A lone arginine stands out at this binding site on a DUF1798 domain-containing protein from Niallia, a surface that otherwise mixes aromatic loop residues with aliphatic and polar side chains. The binder is a 63-residue helical minibinder. All structures and effects described here are model predictions, and none has been tested in an experiment.

Target sequence: MNEKVILINQLKENTKMLIEATEYLMDTFIKVKASGKGEDFYEVVVPFANKVKKINEDWKVSAINWVVANKPEYLYAAQIQSASDHLEIISVSAFYPDTSKKRFMDAIKSVQYTLEVLLNQLSSIEKK

Starting binder: SNASREFLRQILKSPHAEYLLKIALYMFEDQLEDAEDDDDDEKIEEARELIEEAKELLKEAEQ

This is the structural model for those sequences.
Amino acid sequence: MNEKVILINQLKENTKMLIEATEYLMDTFIKVKASGKGEDFYEVVVPFANKVKKINEDWKVSAINWVVANKPEYLYAAQIQSASDHLEIISVSAFYPDTSKKRFMDAIKSVQYTLEVLLNQLSSIEKK
Amino acid sequence: SNASREFLRQILKSPHAEYLLKIALYMFEDQLEDAEDDDDDEKIEEARELIEEAKELLKEAEQ
Repeated sequence: MNEKVILINQLKENTKMLIEATEYLMDTFIKVKASGKGEDFYEVVVPFANKVKKINEDWKVSAINWVVANKPEYLYAAQIQSASDHLEIISVSAFYPDTSKKRFMDAIKSVQYTLEVLLNQLSSIEKK
Repeated sequence: SNASREFLRQILKSPHAEYLLKIALYMFEDQLEDAEDDDDDEKIEEARELIEEAKELLKEAEQ
């Protein structure tokens, strides 16, 4: 079995899981902001944040290694690091009703852009 | 403010207090920026108090 193919597929899957996480976090932020009520901190927020943290840590290492090795257009290691840092923050802040709307939306849109660009680069079929 | 104090209390009782305090500090700094953008003196003062409290708690957690 080719280890490079396995690593690329794992990176693709982690990238897709993080995209799905950002979609859930966007929906959560909107609901929490409108209702003023977050989810249960110990049973929902902490377990979700920890799940994202584990995927994010693996994703960051793999994504940076891939970007350094392949030097894709419009995607740099610094952007991967920034997206990883923002993922840590938004995985908690989405559940907090006093979270800054402007700052949250700027962060999550930047994360989503980086994830989508990376996923496109990892695909053998690119849409142009 | 009362919701923000409850948030810090919940963090301190969690098994990941240091990690979550760093996130809380970032979130409160974002609140300060919003309050400054709005020129809301009351929210500015509240955010500053939360930031100072989170920093002190983080120092204690790191020891």

Each variant is made from the baseline, the best design so far. Mutations are always in the binder, and target residues are labelled as such.

I23M+D34R, when placed in the baseline, shifts predicted binding very unfavorably. In the starting design, I23 on helix 2 rests against target I89 and V92, while D34, further along that helix, hydrogen-bonds to target S100. The variant has no reliable docked structure. Methionine may fit the hydrophobic patch poorly, and arginine may be repelled by nearby target R103.

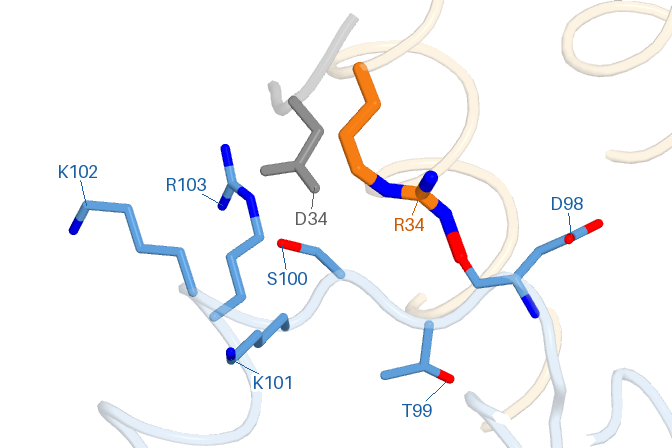
D34R beside target S100 and R103, with the old side chain gray, the new one orange and target residues blue. The close-ups each come from a single predicted structure, whose polar contacts are dashed; the description keeps to bonds found in a majority of the models.

Against the target, the Y19E+I23Y variant is predicted to perform far worse than the baseline. It replaces the helix 2 ring that lies against target K53 and puts a bulky, partly polar ring opposite target I89 and V92. The binder can no longer be placed with confidence, so crowding at position 23 is only an inference.

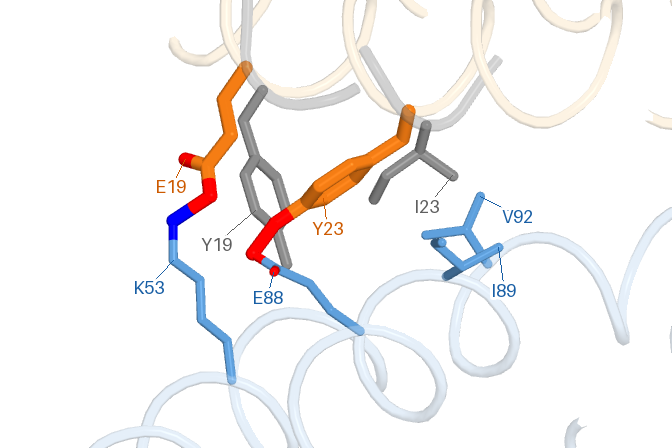
Y19E and I23Y with target K53, E88, I89 and V92.

The S4L+I23F+Y26F+D34N variant is expected to leave this binder far less able to bind. It removes the S4 hydroxyl that bonds to target Y96, alters the side chains covering target I89 and neutralizes D34. No dependable complex emerges to show which change matters.

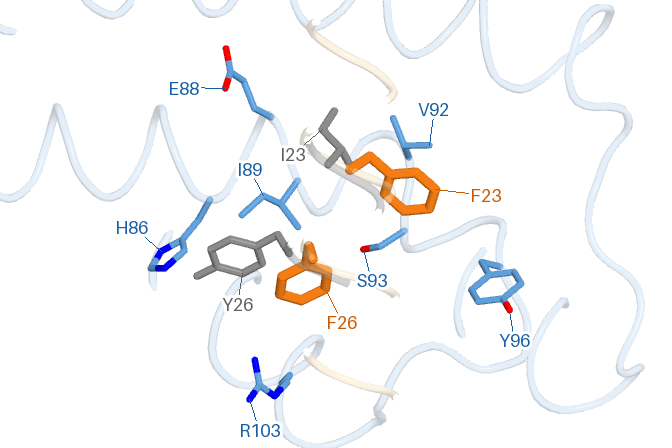
I23F and Y26F around target I89 and V92.

Put simply, A3P+Q10N is predicted to make the binder stick about as before. On helix 1, the shorter N10 keeps target F41 but loses the packing and backbone hydrogen bond to target Y42. New contacts may compensate: P3 meets target P97 and D98, and S4 hydrogen-bonds to target D98. The starting design remains the baseline.

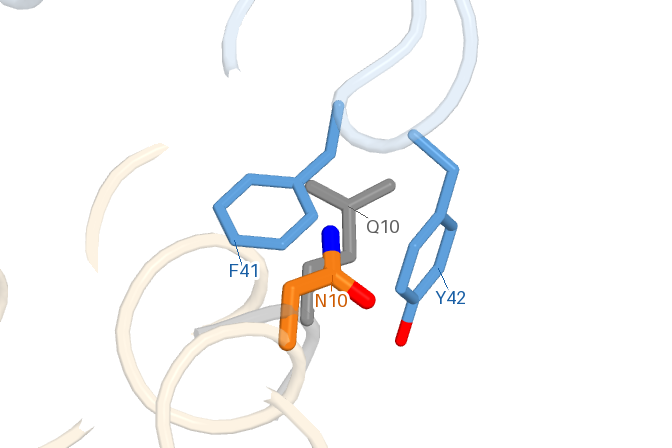
Q10N next to target F41 and Y42.

Taken together, Y19H+I23M appears to strongly disfavor binding in the model. Histidine offers target K53 a smaller ring, and methionine replaces a rigid, branched side chain with a flexible one. There is no trustworthy pose to inspect, but a change at I23 is common to every large loss so far.

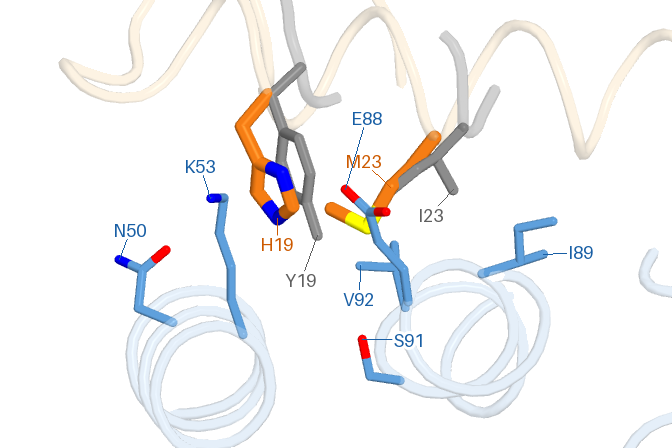
Y19H and I23M facing target K53, I89 and V92.

Following H16Y+D30E, the complex shows essentially unchanged predicted binding. In the binder's loop, Y16 keeps the hydrogen bond to target N50 and also reaches target V46. E30 forms a salt bridge with target R103, but D37 loses its own, and D34 lets go of target S100. Gains and losses seem to cancel, and neither mutation is kept.

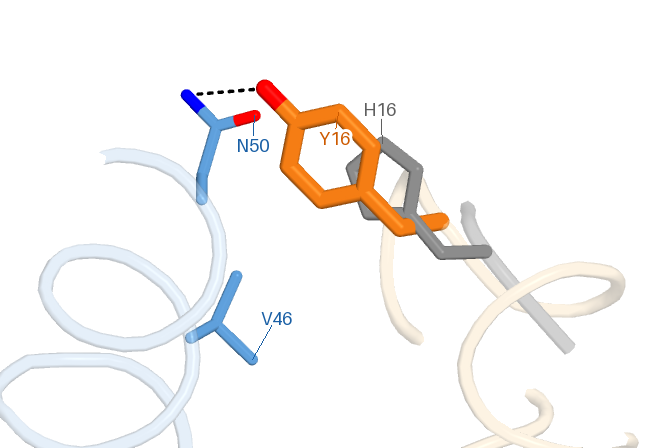
H16Y with target V46 and N50.

Placed in the baseline, F7R+I44A shifts computed binding sharply for the worse. F7 on helix 1 sits among target F41, V92 and Y96, a hydrophobic setting ill suited to a charge. I44 on helix 3 has no lasting target contact, though alanine there might loosen the binder's fold. Without a credible pose, both explanations stay open.

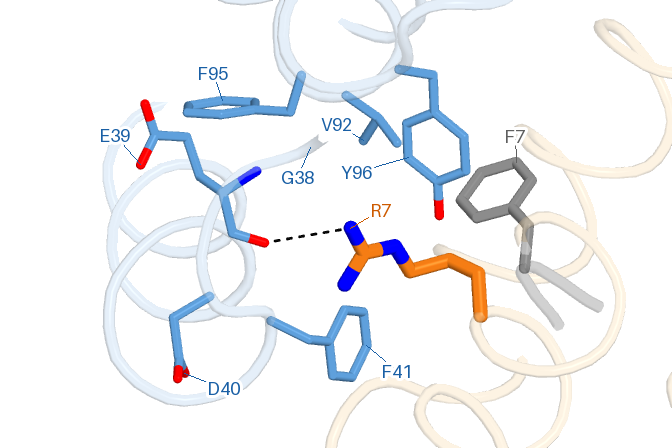
F7R among target F41, V92 and Y96.

The I23F+D34Q variant performs far worse than the baseline in the prediction. The docking is again uncertain. Phenylalanine preserves the nonpolar character facing target I89 and V92, which suggests that shape matters there too, although losing the D34 charge could contribute.

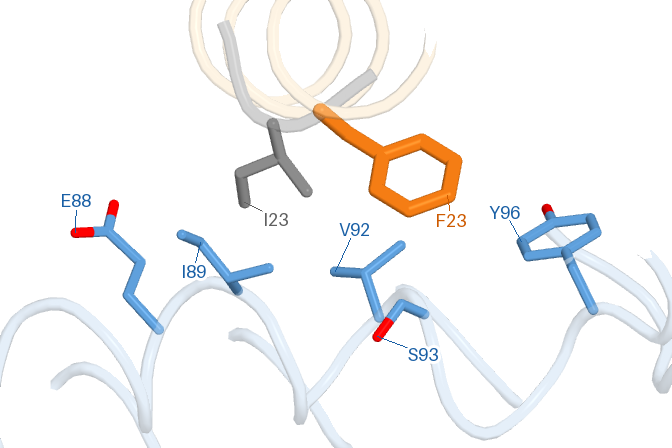
I23F opposite target I89, V92 and S93.

The F7M+H16N variant is expected to leave the binder better able to bind, and it becomes the baseline. M7 retains target Y96 while giving up target F41 and V92, and the compact N16 keeps the hydrogen bond to target N50. Y19 and I23 now both reach target E88, so the slimmer side chains may let helix 2 settle more favorably.

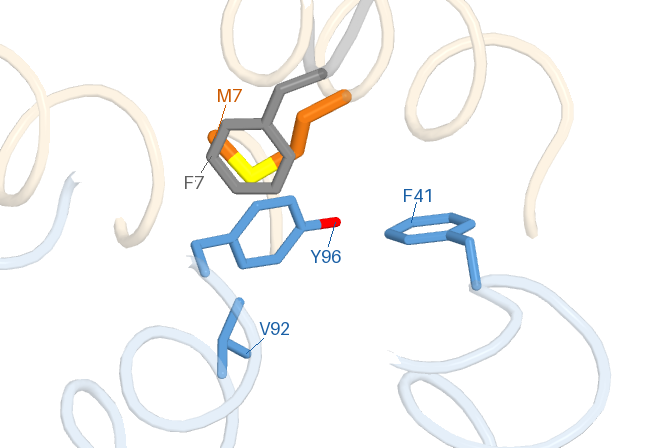
F7M with target F41, V92 and Y96.

In short, M7R+Q10V is predicted to make the binder stick much less tightly. M7 had leaned on target Y96, and Q10 on target F41 and Y42, but the variant finds no convincing placement. Arginine at position 7 again accompanies a large loss, consistent with a need for nonpolar packing, though valine may also be too short at position 10.

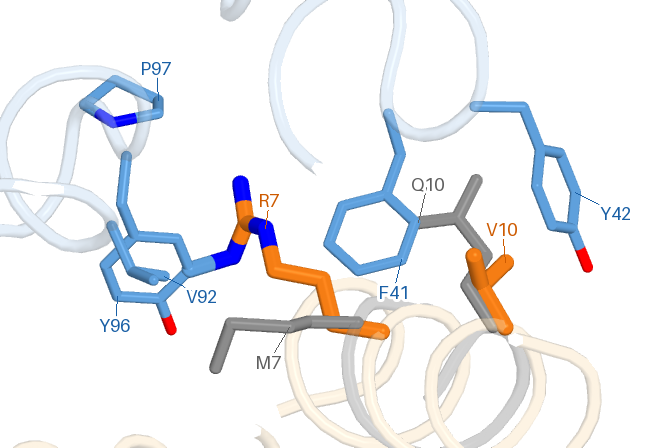
M7R and Q10V near target F41, Y42 and Y96.

As a pair, M27N+D34N appears to strongly disfavor modelled binding. In the baseline, M27 on helix 2 spreads over target V92, S93 and Y96, while D34 bonds to target S100 and pairs with target R103. Asparagine supplies neither the nonpolar reach of one nor the charge of the other, which may be why no reliable complex is found.

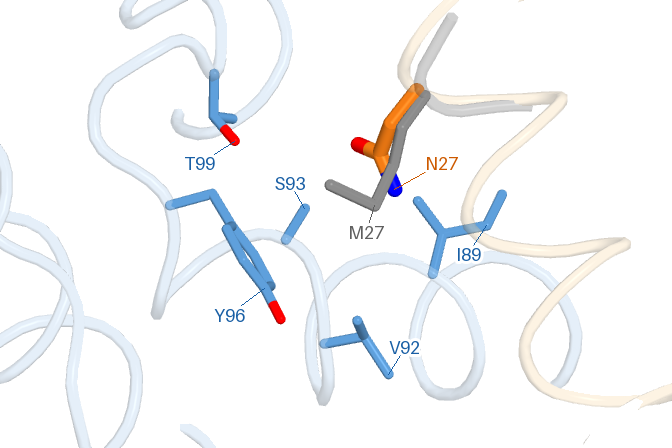
M27N beside target V92, S93 and Y96.

Following P15T+E33A, the complex shows about the same computed binding, and the baseline stands. Loop position 15 makes no persistent contact with either side chain. A33 gives up a salt bridge to target R103, which seems dispensable, perhaps because other binder acids lie close by.

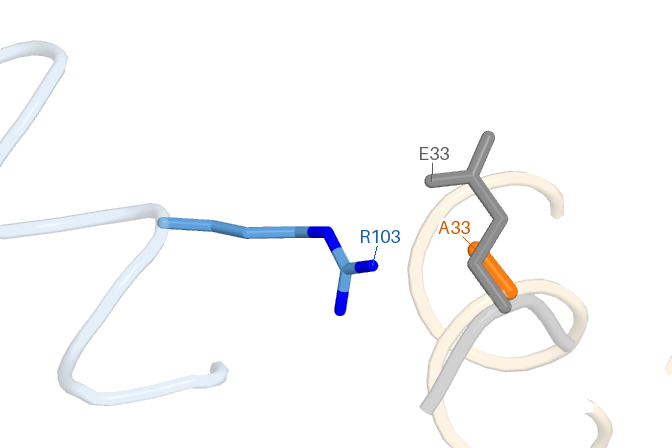
E33A and target R103.

R9K+Q10M+I11A+Y26L, introduced into the baseline, shifts predicted binding unfavorably. M10 preserves the glutamine's contacts, L26 still meets target I89, and K9 only grazes target Y42. However, A11 scarcely reaches target F41, and I23 slips off target I89. This thinner packing may explain the loss, despite a new contact between L20 and target F41.

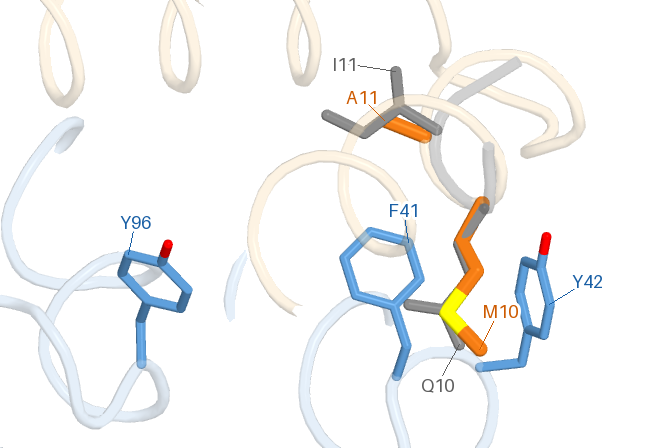
Q10M and I11A against target F41 and Y42.

Against the target, the K13T+P15A variant is modelled as on par with the baseline and is not carried forward. T13 gains a hydrogen bond to target Y42 as Q10 loses its backbone bond to the same residue, plausibly an even trade. Position 15 again stays clear of the interface.

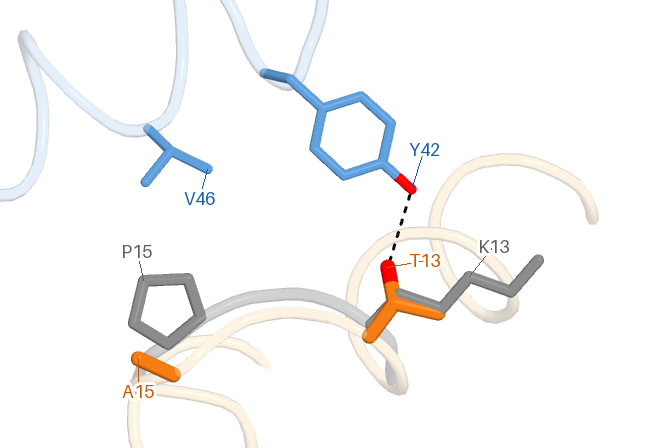
K13T and P15A near target Y42 and V46.

The D30A+Q31H variant is predicted to leave the binder better able to bind, and both mutations join the baseline. On helix 2, A30 still touches target R103, and H31 lies against target D98, which glutamine only brushed. K13 also settles onto target Y42. The added packing may outweigh the loss of the bonds from D34 to target S100 and from D37 to target R103.

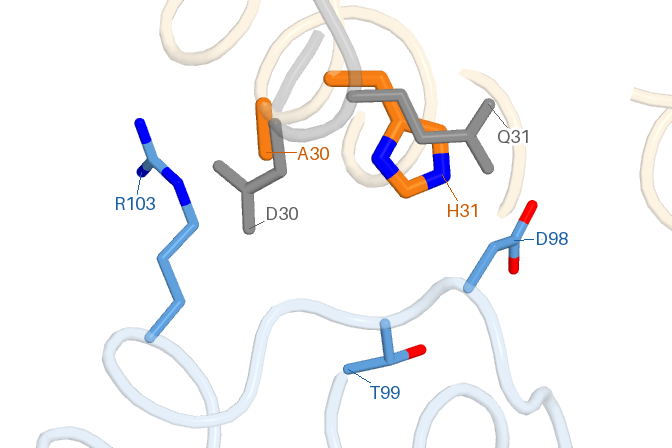
D30A and Q31H with target D98, T99 and R103.

Put simply, R9S+Q10E+Y19I+A30G makes the binder stick far less tightly in the model. E10 stops packing against target Y42, I19 loses target K53, and G30 hardly meets target R103. K13 also leaves target Y42, and N16 no longer bonds to target N50. Contacts erode across the interface, and glycine may destabilize helix 2 as well.

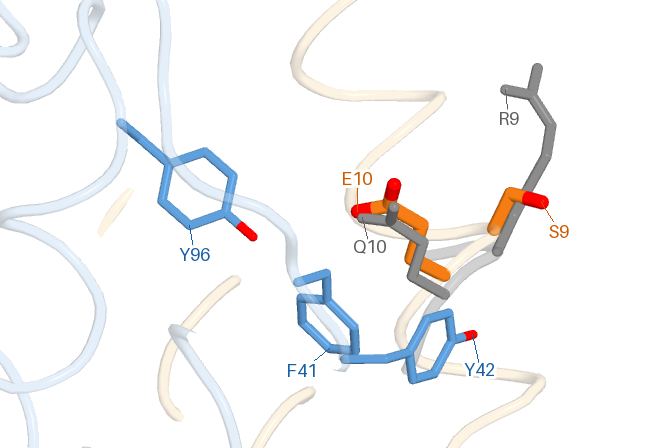
R9S and Q10E near target F41, Y42 and Y96.

Taken together, R9E+I23M appears to weigh heavily against predicted binding. R9 only skims target Y42, whereas I23 nestles among target E88, I89 and V92. The pose is unresolved, as with every I23 replacement, making I23M the likelier cause, though the charge reversal cannot be excluded.

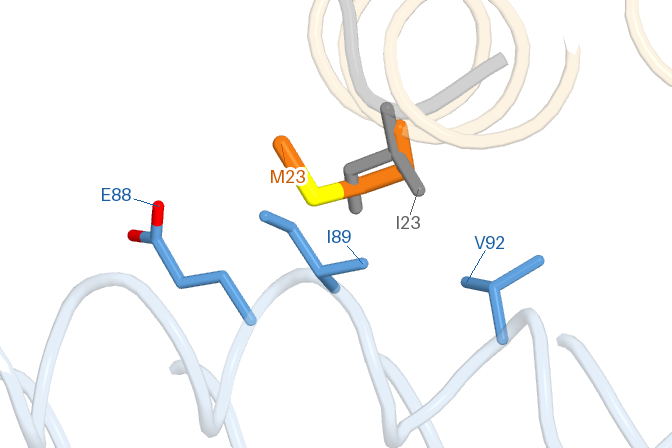
I23M among target E88, I89 and V92.

Following N2E+S14V+L20F+E46D, the complex shows improved predicted binding, and this variant becomes the baseline. L20 on helix 2 made only glancing contact, but F20 packs against target V46, A49, N50 and V92, apparently filling spare room. V14 in the loop adds nonpolar contact with target Y42. The binder's E2 and D46 stay off the interface, so F20 and V14 are the more plausible contributors, though neither is tested alone.

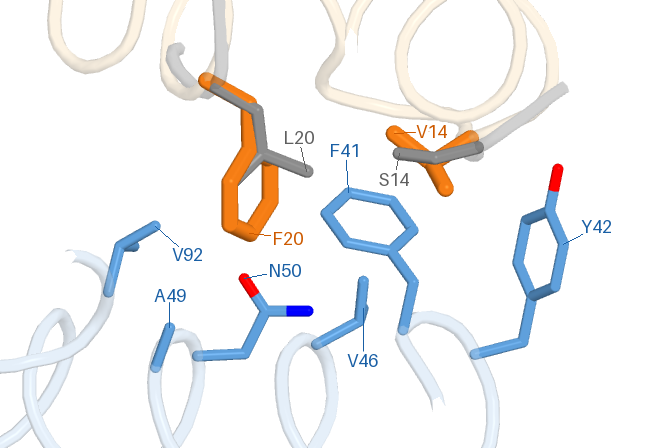
L20F and S14V with target Y42, V46, A49, N50 and V92.

N16Y+Y19F+Y26K+H31Y, when placed in the baseline, shifts expected binding unfavorably. Y16 loses the hydrogen bond to target N50, and Y31 leaves target D98. F19 and K26 keep their partners, but F20 parts from target N50 and I23 from target I89. Tyrosine at position 16 kept its bond in an earlier variant, so its effect probably depends on its surroundings.

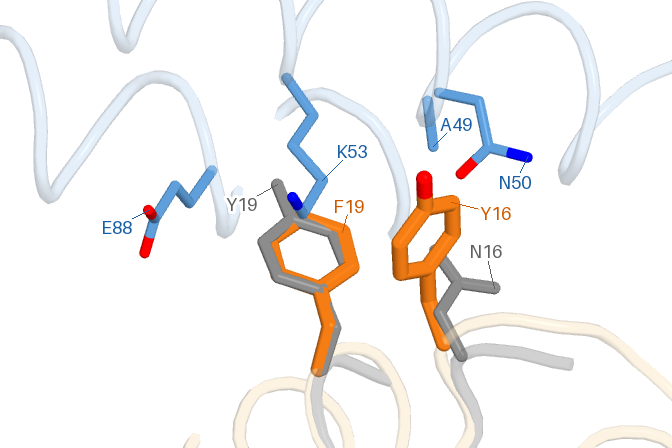
N16Y and Y19F near target N50, K53 and E88.

The best design overall is F7M+H16N+D30A+Q31H+N2E+S14V+L20F+E46D, which has a confidently modelled interface and is predicted to bind far better than the start.

Final binder: SEASREMLRQILKVPNAEYFLKIALYMFEAHLEDAEDDDDDEKIEDARELIEEAKELLKEAEQ

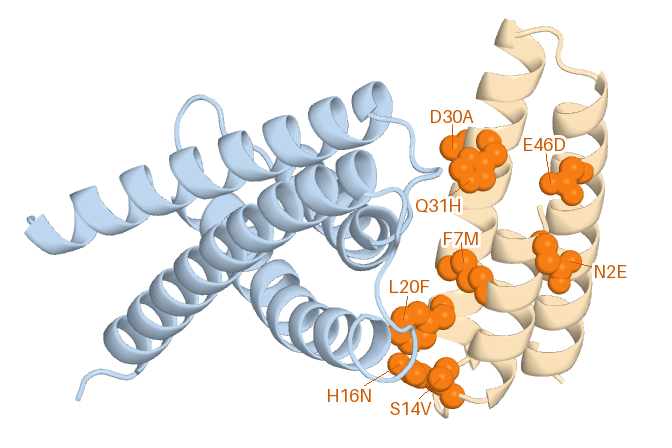
The final complex, with the target pale blue, the binder pale orange and side chains that differ from the start as orange spheres.

The predictions favor a binder that lays a closely fitted hydrophobic face of helix 2 across target I89 and V92. That means isoleucine at 23, phenylalanine at 20 reaching toward target V46 and A49, and methionine at 27 extending to target Y96, flanked by tyrosines at 19 and 26. Helix 1 and the following loop cover the target's aromatics, with nonpolar M7 on target Y96 and with Q10, I11, K13 and V14 around target F41 and Y42.

At the polar edges, the models favor a hydrogen-bonding residue at 16 for target N50, histidine at 31 together with alanine at 30, and an acid such as D34 near target R103, although not every salt bridge there is needed. The changes to avoid, each seen only in combination, are methionine or an aromatic at 23, arginine at 7, a short polar residue at 27, and trimming the side chains at 11 and 19.